# Side-chain swaps in a nanobody against a Streptomyces anti-sigma factor antagonist

The target is an anti-sigma factor antagonist from Streptomyces.

Target sequence: MTAVPSVRRADDCGAWAVVILTGEVDLALAPALREIVDALIADGRARIVLDLEDVSFMDSSALGVLVYAMRQAEALGGALRLAGPCEQVRRMLELTGLDTVVQVFARVAAACDHPDL

Starting nanobody, numbered sequentially along the chain: QVQLVESGGGMVQPGGSLRLSCAASGFTISKYITSWVRRAPGKGPEWVSDIFPISTFLYYADSVKGRFTISRDNAKNTLYLQMNSLKPEDTALYYCVKHSLIDGKRELSWGQGTQVTVSS

Predicted structure:
């Protein structure tokens, strides 16, 4: 049985709100991801880490939500950070150029400990 | 040296259309994320649209979705914004912006802007 795609909040990591994504993140899951991002932004949480360690796949719909999240966070003076993408997801980030505007880390702890730049 | 020169602004009636152009020099426009950002009088910047190196990957602010279209012509090294169904709230100075990541820090290069005024 393949992992069920999901998105959920995790405990904060310092000043960073952590959102865990699991499975294949595509058009079906993108609305749930956007909903969590919107809730964080409404609560004034502009420092967001997406934990991608358990994500096996992302398509253009999912990556579009990442751009949305980045723009919303930046409007409040914060940032979007990505942690733990597998090779396939990392290649998609490189192909789209998203890796040139969003910082990518090996794991959540690294993303949370990295100073603001 | 990076330069971005916007043009195509002007005055238009509500419901009208304009096409903005941004001539880029000093870099290859298709290799970087480029954007349109607008500033209405007395307001901070609003990110209108992004176009990525893969041109089918785009972003639009909710306020302009379905009305504005970003595109680029790689041969002319030029970014465009087609603005349809214009509203008075679209009145702003529109800037072309280049994104880069230098030493882990995002750096923005801005043009001088072109004024769009929507009034009856």
């Amino acid at each position: 049985m393949t992992a069920v795609p999901s998105v959920r909040r995790a405990d904060d990591c310092g000043a960073w709100a952590v959102v865990i994504l699991t499975g294949e993140v595509d058009l079906a899951l993108a609305p749930a991801l956007r909903e969590i991002v919107d809730a964080l932004i409404a609560d004034g949480r502009a420092r967001i880490v997406l934990d991608l360690e358990d994500v096996s796949f992302m398509d253009s719909s999912a990556l579009g939500v990442l751009v949305y999240a980045m723009r919303q966070a930046e409007a409040l003076g914060g940032a979007l950070r990505l942690a733990g993408p597998c090779e396939q997801v990392r290649r998609m980030l490189e192909l789209t150029g998203l890796d040139t505007v969003v910082q990518v880390f090996a794991r959540v702890a690294a993303a949370c400990d990295h100073p603001d730049l | 040296q990076v330069q971005l020169v916007e043009s195509g602004g002007g005055m238009v009636q509500p419901g009208g259309s304009l096409r903005l152009s941004c001539a880029a020099s000093g870099f290859t426009i298709s290799k970087y994320i480029t954007s349109w950002v607008r500033r209405a009088p007395g307001k901070g910047p609003e990110w209108v649209s992004d176009i990525f190196p893969i041109s089918t990957f785009l972003y639009y602010a909710d306020s302009v979705k379905g009305r504005f279209t970003i595109s680029r012509d790689n041969a002319k090294n030029t970014l465009y914004l087609q603005m349809n169904s214009l509203k008075p709230e679209d009145t702003a100075l529109y800037y072309c912006v280049k994104h880069s990541l230098i030493d882990g820090k995002r750096e923005l290069s801005w043009g001088q802007g072109t004024q769009v005024t929507v009034s009856s």

All structures and binding outcomes described here are computed predictions, not measurements.

## The CDR loops and target Val101

The first variant applies I33G/F52I/H99F/D103L to the starting design, our initial parent, and underperforms it in silico. In the parent, binder Ile33 and His99 touch target Val101, His99 hydrogen-bonds to target Arg71, and Phe52 rests against target Val67 and Leu98. Binder Asp103 has no stable partner. The variant cannot be placed reliably on the target, so lost packing and a lost hydrogen bond are only plausible causes.

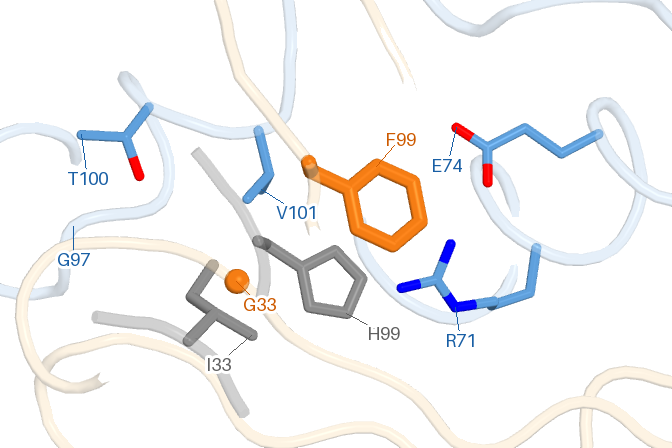
The H99F and I33G swaps near target Arg71, Glu74 and Val101, with old side chains in gray, new ones in orange and target residues in blue. Here and below, any dashes link polar atoms that lie close in one sampled model; the text follows the consensus of the predictions, so the two can differ.

The combination I33W/Y59D/R106T is predicted to be deleterious. It removes the ring of binder Tyr59 from target Val67, Tyr68 and Arg71, takes away the salt bridge from binder Arg106 to target Glu74, and puts a bulky indole beside target Val101. The resulting binding mode is uncertain, and no single swap can be blamed.

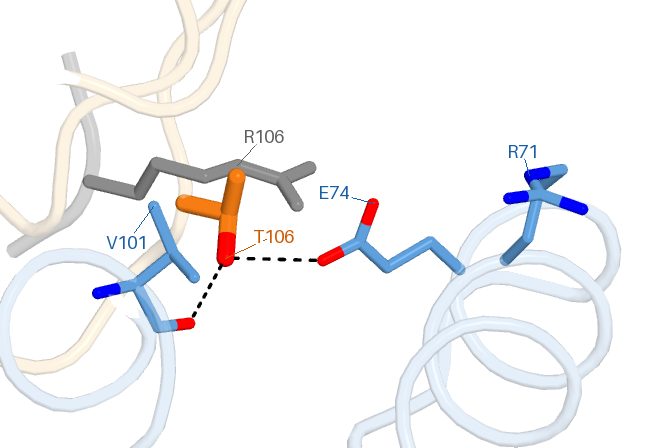
The R106T swap with target Arg71, Glu74 and Val101.

With Y59D/H99Y/G104I, predicted affinity falls. Binder Tyr59 again loses its ring, the histidine bonded to target Arg71 is replaced, and Gly104, which only grazes target Gln103 and Leu117, gains a branched side chain. Replacing glycine can restrict a loop, but there is no dependable model of this complex in which to check that idea.

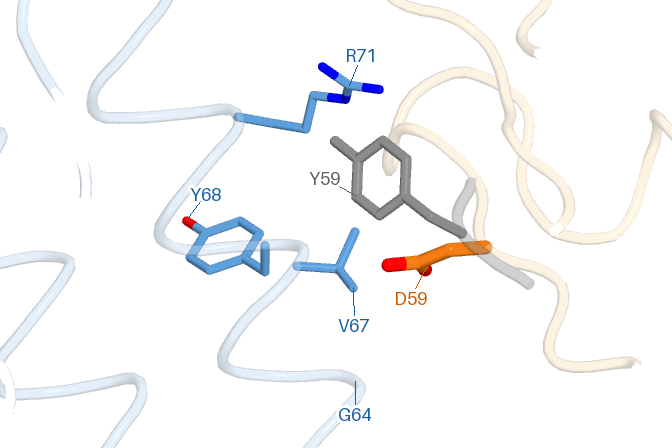
The Y59D swap, laid onto the parent's pose, with target Gly64, Val67, Tyr68 and Arg71.

The variant I33V/S100V/K105D outperforms the parent in silico by a wide margin and takes its place. Little changes at the swapped sites: binder Val33 still meets target Val101, position 100 still just brushes target Thr100, and Asp105 keeps only a trace of the lysine's contact with target Leu117. The gains lie elsewhere, as binder Phe52 reaches target Gly97 and binder Leu101 reaches target Val101 and Val102. The loops may be settling more closely, though we cannot tell which swap allows it.

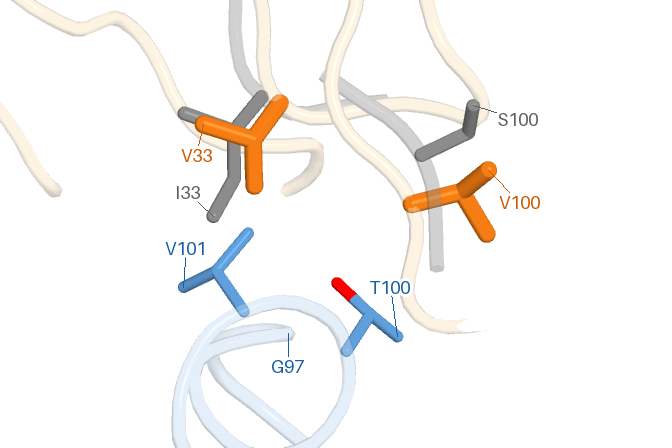
The I33V and S100V swaps with target Gly97, Thr100 and Val101.

Against this new parent, F57I/Y59R/L101H is far inferior by the score. All three swaps alter well-connected residues. Binder Phe57 covers target Leu63, Gly64, Val67 and Thr96, with Tyr59 alongside. Binder Leu101 lies along target Thr100 to Gln103 and forms a main-chain hydrogen bond with Thr100. No trustworthy pose emerges, but trading so much nonpolar surface for smaller or more polar groups is a likely cost.

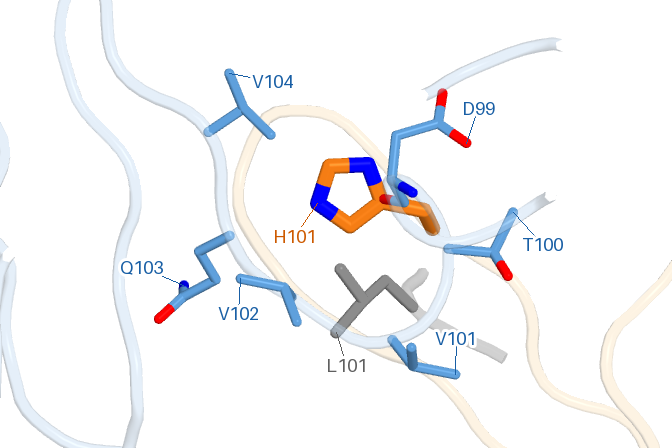
The L101H swap beside the target segment from Asp99 to Val104.

## Around target Arg71

The single swap H99W lowers predicted affinity. Binder Trp99 keeps the contact with target Val101 and adds packing against target Met70 and Arg71, but the histidine's hydrogen bond to Arg71 disappears. This suggests that a polar partner for the arginine is worth more here than extra bulk.

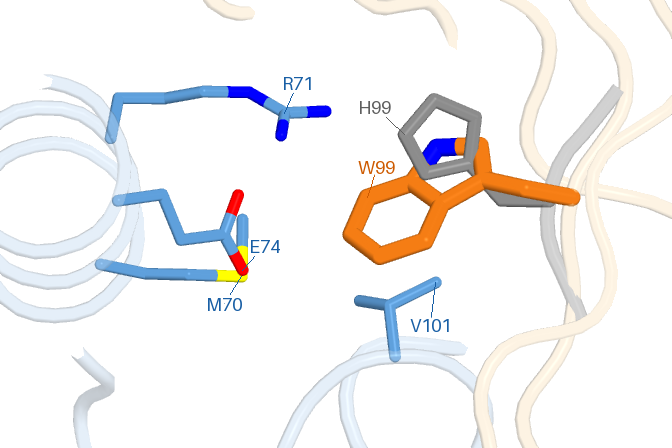
The H99W swap with target Met70, Arg71, Glu74 and Val101.

Next, Y59H/H99L/L101Q is predicted to be strongly deleterious. Binder His59 retains the tyrosine's neighbors, but Leu99 cannot hydrogen-bond to target Arg71. Binder Gln101 holds on to target Thr100, backbone bond included, while letting go of target Val101, Val102 and Gln103. A new hydrogen bond from binder Arg106 to the backbone of target Val101 apparently does not make up for these losses.

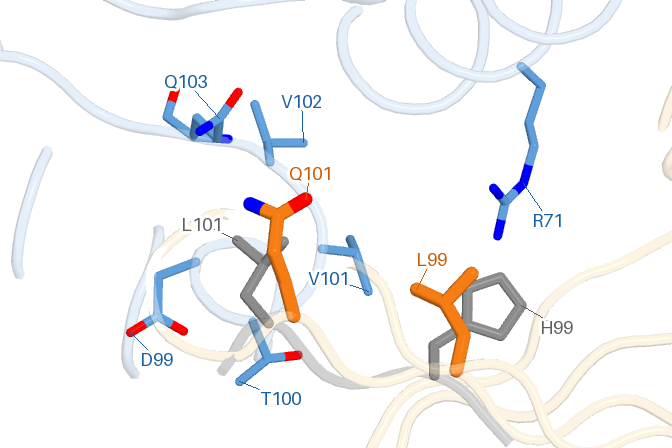
The L101Q and H99L swaps with target Arg71 and the target segment from Asp99 to Gln103.

With H99D alone, predicted affinity rises, and this variant becomes the parent. Binder Asp99 replaces the hydrogen bond to target Arg71 with a salt bridge and still touches target Val101. Further along the loop, binder Asp105 gains a hydrogen bond to target His114. The new carboxylate also sits near target Glu74, a like charge, but pairing with the arginine seems to outweigh that repulsion.

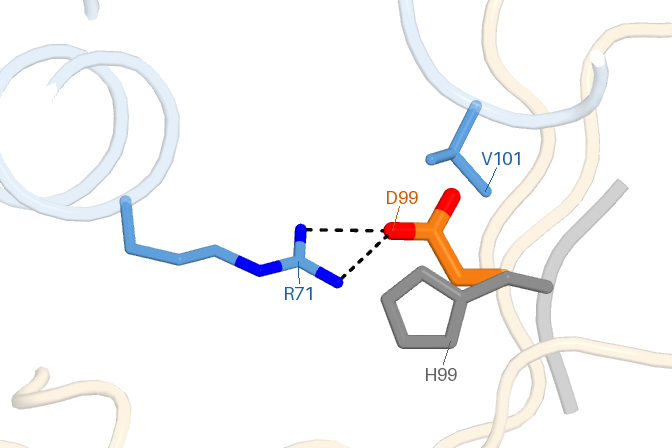
The H99D swap with target Arg71 and Val101.

The variant V33M/D50Q/F52Q/D105Y underperforms severely in silico. In the parent, binder Asp50 forms its own salt bridge with target Arg71, and Phe52 sits against target Val67, Gly97 and Leu98. Glutamine supplies neither the charge nor the aromatic face. The other swaps lengthen the side chain facing target Val101 and replace the partner of target His114. Since the variant's placement is unreliable, these possible causes cannot be separated.

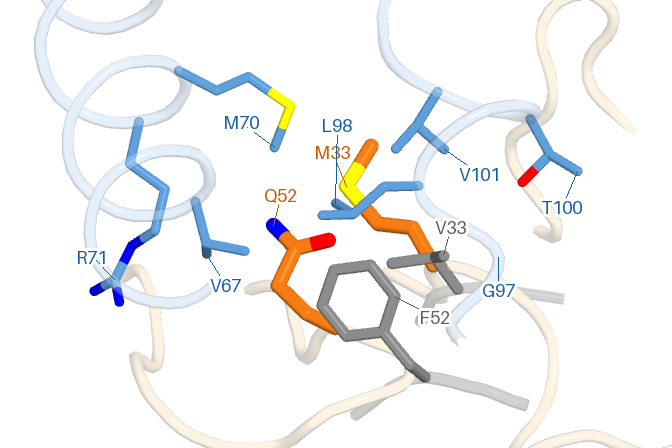
The F52Q and V33M swaps with target residues including Val67, Gly97, Leu98 and Val101.

D99Q is inferior to the parent by the score. Binder Gln99 still contacts target Val101 and hydrogen-bonds to target Arg71, but an amide cannot form a salt bridge. The comparison points to the negative charge as useful in itself.

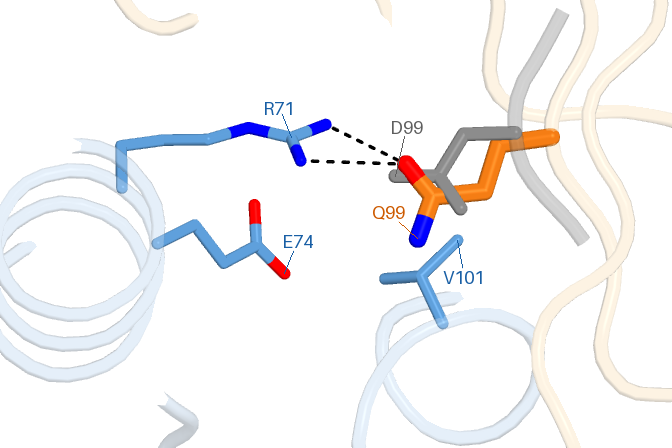
The D99Q swap with target Arg71, Glu74 and Val101.

With D99S, predicted affinity also falls. The short serine stays against target Val101 but no longer engages target Arg71. Binder Arg106 picks up some packing against target Glu74, seemingly too little to replace the ion pair, and the parent keeps Asp99.

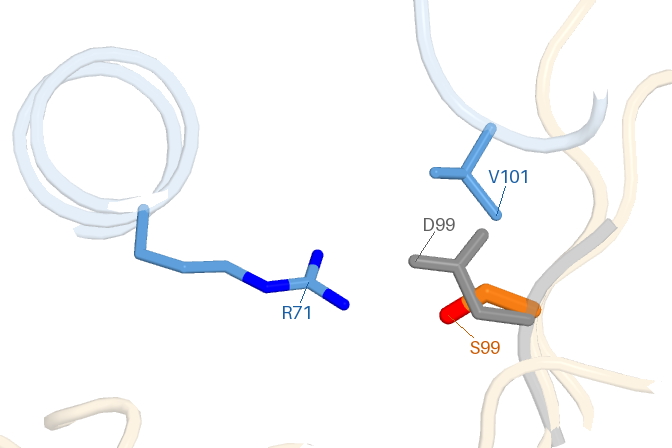
The D99S swap with target Arg71 and Val101.

## The CDR2 and CDR3 contact surfaces

The combination P53L/F57L/D105R/R106K is predicted to be beneficial, and all four swaps pass into the parent. Where binder Pro53 only skimmed target Thr96 and Gly97, Leu53 lies against both and makes a main-chain hydrogen bond with Thr96. Leucine has the backbone NH that proline lacks, which may explain that bond. Binder Leu57 keeps target Leu63, Val67 and Thr96 but leaves Gly64, while binder Phe52 extends to target Thr96 and Val101.

In CDR3, Arg105 leans on target Leu117 in place of the aspartate's bond to target His114. Binder Lys106 preserves both the salt bridge to target Glu74 and the hydrogen bond to the backbone of target Val101. Binder Asp99 is no longer close to Glu74, and binder Gly104 loses a backbone hydrogen bond to target Gln103. Position 53 is an attractive explanation for the gain, but no variant isolates it.

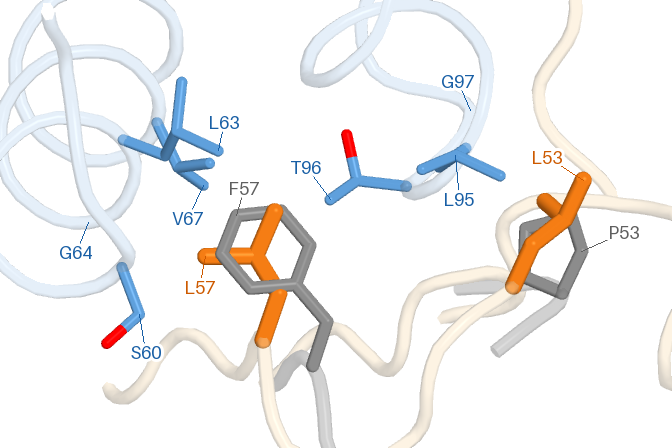
The F57L and P53L swaps with target residues including Leu63, Val67, Thr96 and Gly97.

On this background, D99Y underperforms in silico. Binder Tyr99 hydrogen-bonds to target Arg71 and lies against both it and target Val101, yet the salt bridge is gone. Binder Arg105 also loses target Leu117. As with tryptophan, a large ring seems to bring no net benefit at this site.

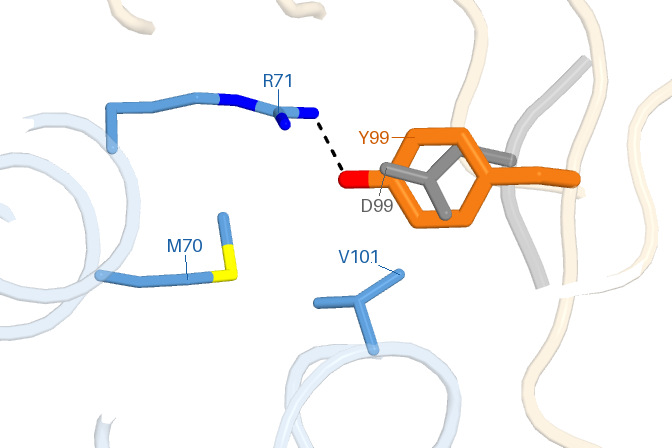
The D99Y swap with target Met70, Arg71 and Val101.

For D99E/L101F/K106Y, the predicted effect is deleterious. Binder Glu99 maintains the salt bridge to target Arg71, so the visible losses are at the other sites. Binder Phe101 gives up the backbone bond to target Thr100 and the contacts with target Val101 and Val102. Binder Tyr106 finds no lasting partner, whereas the lysine held target Glu74 and the Val101 backbone. Either loss could matter, and the longer acid may carry a cost too.

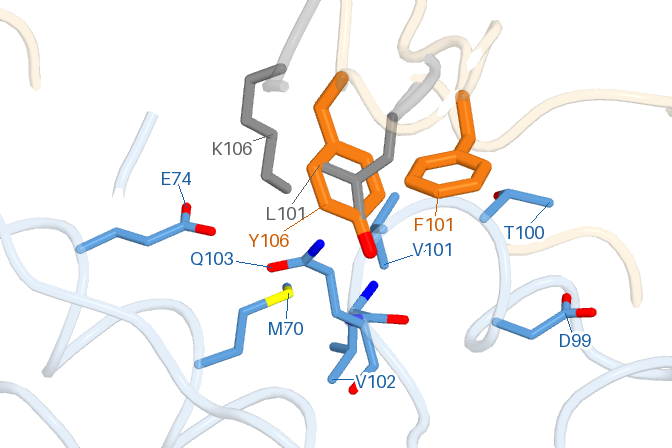
The L101F and K106Y swaps with target Met70, Glu74 and the target segment from Asp99 to Gln103.

## The interface rim and the target segment from Thr100 to Gln103

S55D is predicted to be neutral, and the parent keeps its serine. Neither side chain makes a persistent contact with the target from this CDR2 position. An added charge presumably does little when it has no partner nearby.

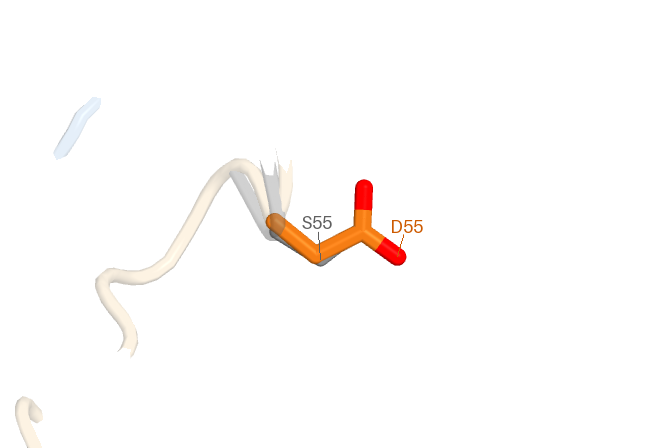
The S55D swap, with no target residue near enough to be drawn.

V33L is inferior by the score. Binder Leu33 touches target Val101 just as valine does, and binder Lys106 even gains contact with that residue. The contacts do not explain the result, although the smaller, beta-branched valine may simply fit better.

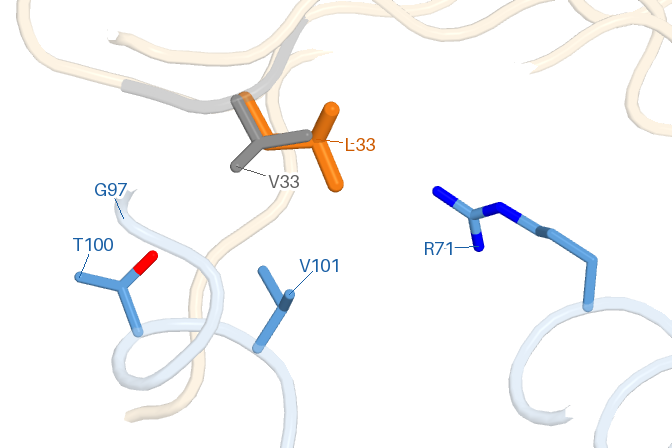
The V33L swap with target Arg71, Gly97, Thr100 and Val101.

L101I leaves predicted affinity about level and is not carried forward. Binder Ile101 retains the backbone bond to target Thr100 and the contacts with target Val101 and Val102. Its packing against target Thr100 and Gln103 lapses, as does that of binder Arg105 against target Leu117. The retained interactions therefore look like the more important ones.

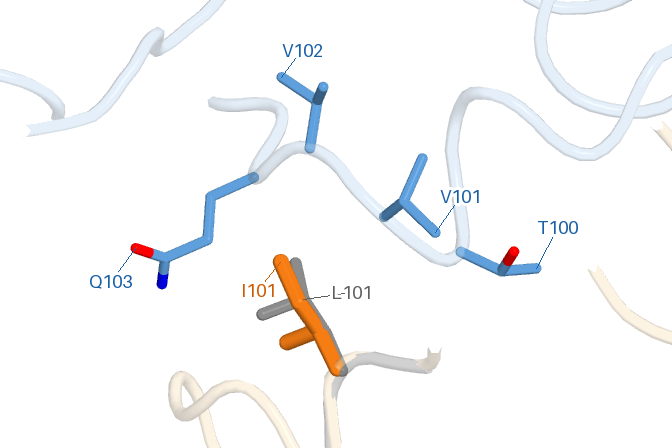
The L101I swap with target Thr100, Val101, Val102 and Gln103.

The variant Y59R/L101I/K106R performs on a par with the parent in silico, so the parent stands. Binder Arg59 keeps target Val67 and Arg71, despite sharing the latter's charge, and loses target Tyr68. Binder Ile101 behaves as before but also reaches target Leu117, which Arg105 releases, and Arg106 reproduces the lysine's interactions. Arginine is thus tolerated at position 59 in this setting, a reason not to blame it alone for the earlier result with F57I/Y59R/L101H.

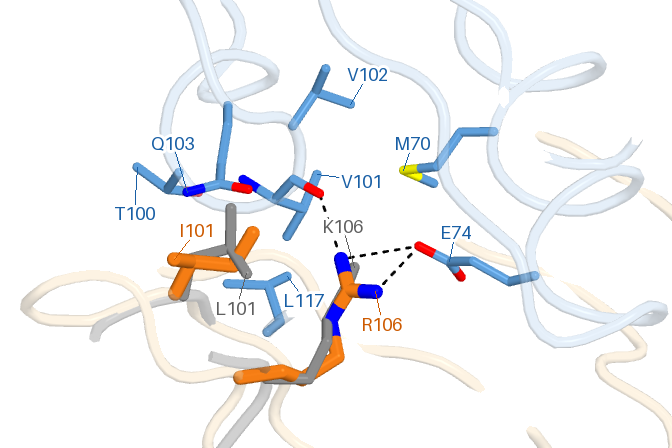
The L101I and K106R swaps with target residues including Glu74, Thr100, Val101, Val102 and Leu117.

## The whole interface

The best design overall carries I33V/P53L/F57L/H99D/S100V/K105R/R106K relative to the start. It far outperforms the start in silico, and its interface is predicted with confidence.

Final sequence: QVQLVESGGGMVQPGGSLRLSCAASGFTISKYVTSWVRRAPGKGPEWVSDIFLISTLLYYADSVKGRFTISRDNAKNTLYLQMNSLKPEDTALYYCVKDVLIDGRKELSWGQGTQVTVSS

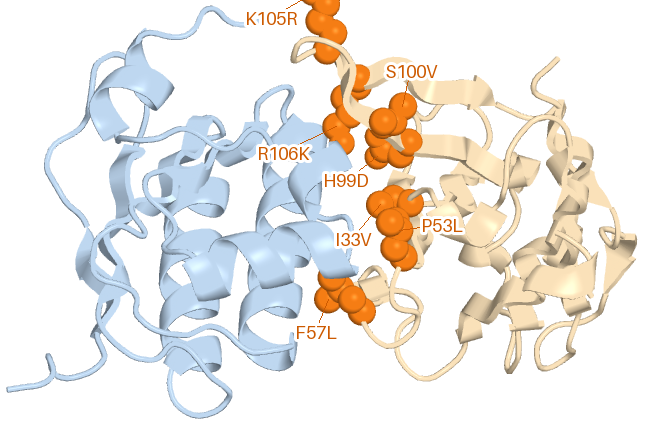
The final complex, with the target in pale blue, the binder in pale orange and side chains that differ from the start as orange spheres.

The predictions favor acidic partners for target Arg71. Binder Asp50 and Asp99 both pair with it, while framework Trp47 rests against it. The evidence is clearest at position 99, where aspartate outscores histidine, glutamine, serine and tyrosine in single swaps. Nearby, target Glu74 is suited by a lysine or arginine at binder position 106.

They also favor a largely hydrophobic CDR2 face over target Leu63, Val67 and Leu95 to Leu98, supplied by binder Phe52, Leu53, Ile54, Leu57 and Tyr59, with a main-chain bond from Leu53 to target Thr96. These positions were changed only in groups or not at all, so their individual weights are uncertain. Around target Val101, the preference is for a compact valine at binder position 33 and for leucine or isoleucine at binder position 101, with its backbone bonded to target Thr100.

The predictions argue against neutral or bulky residues at binder position 99 and against enlarging Val33. More tentatively, since the evidence comes from combined swaps, they disfavor losing Asp50 or Phe52, aspartate at position 59, polar or aromatic side chains at position 101, and removing the positive charge at position 106.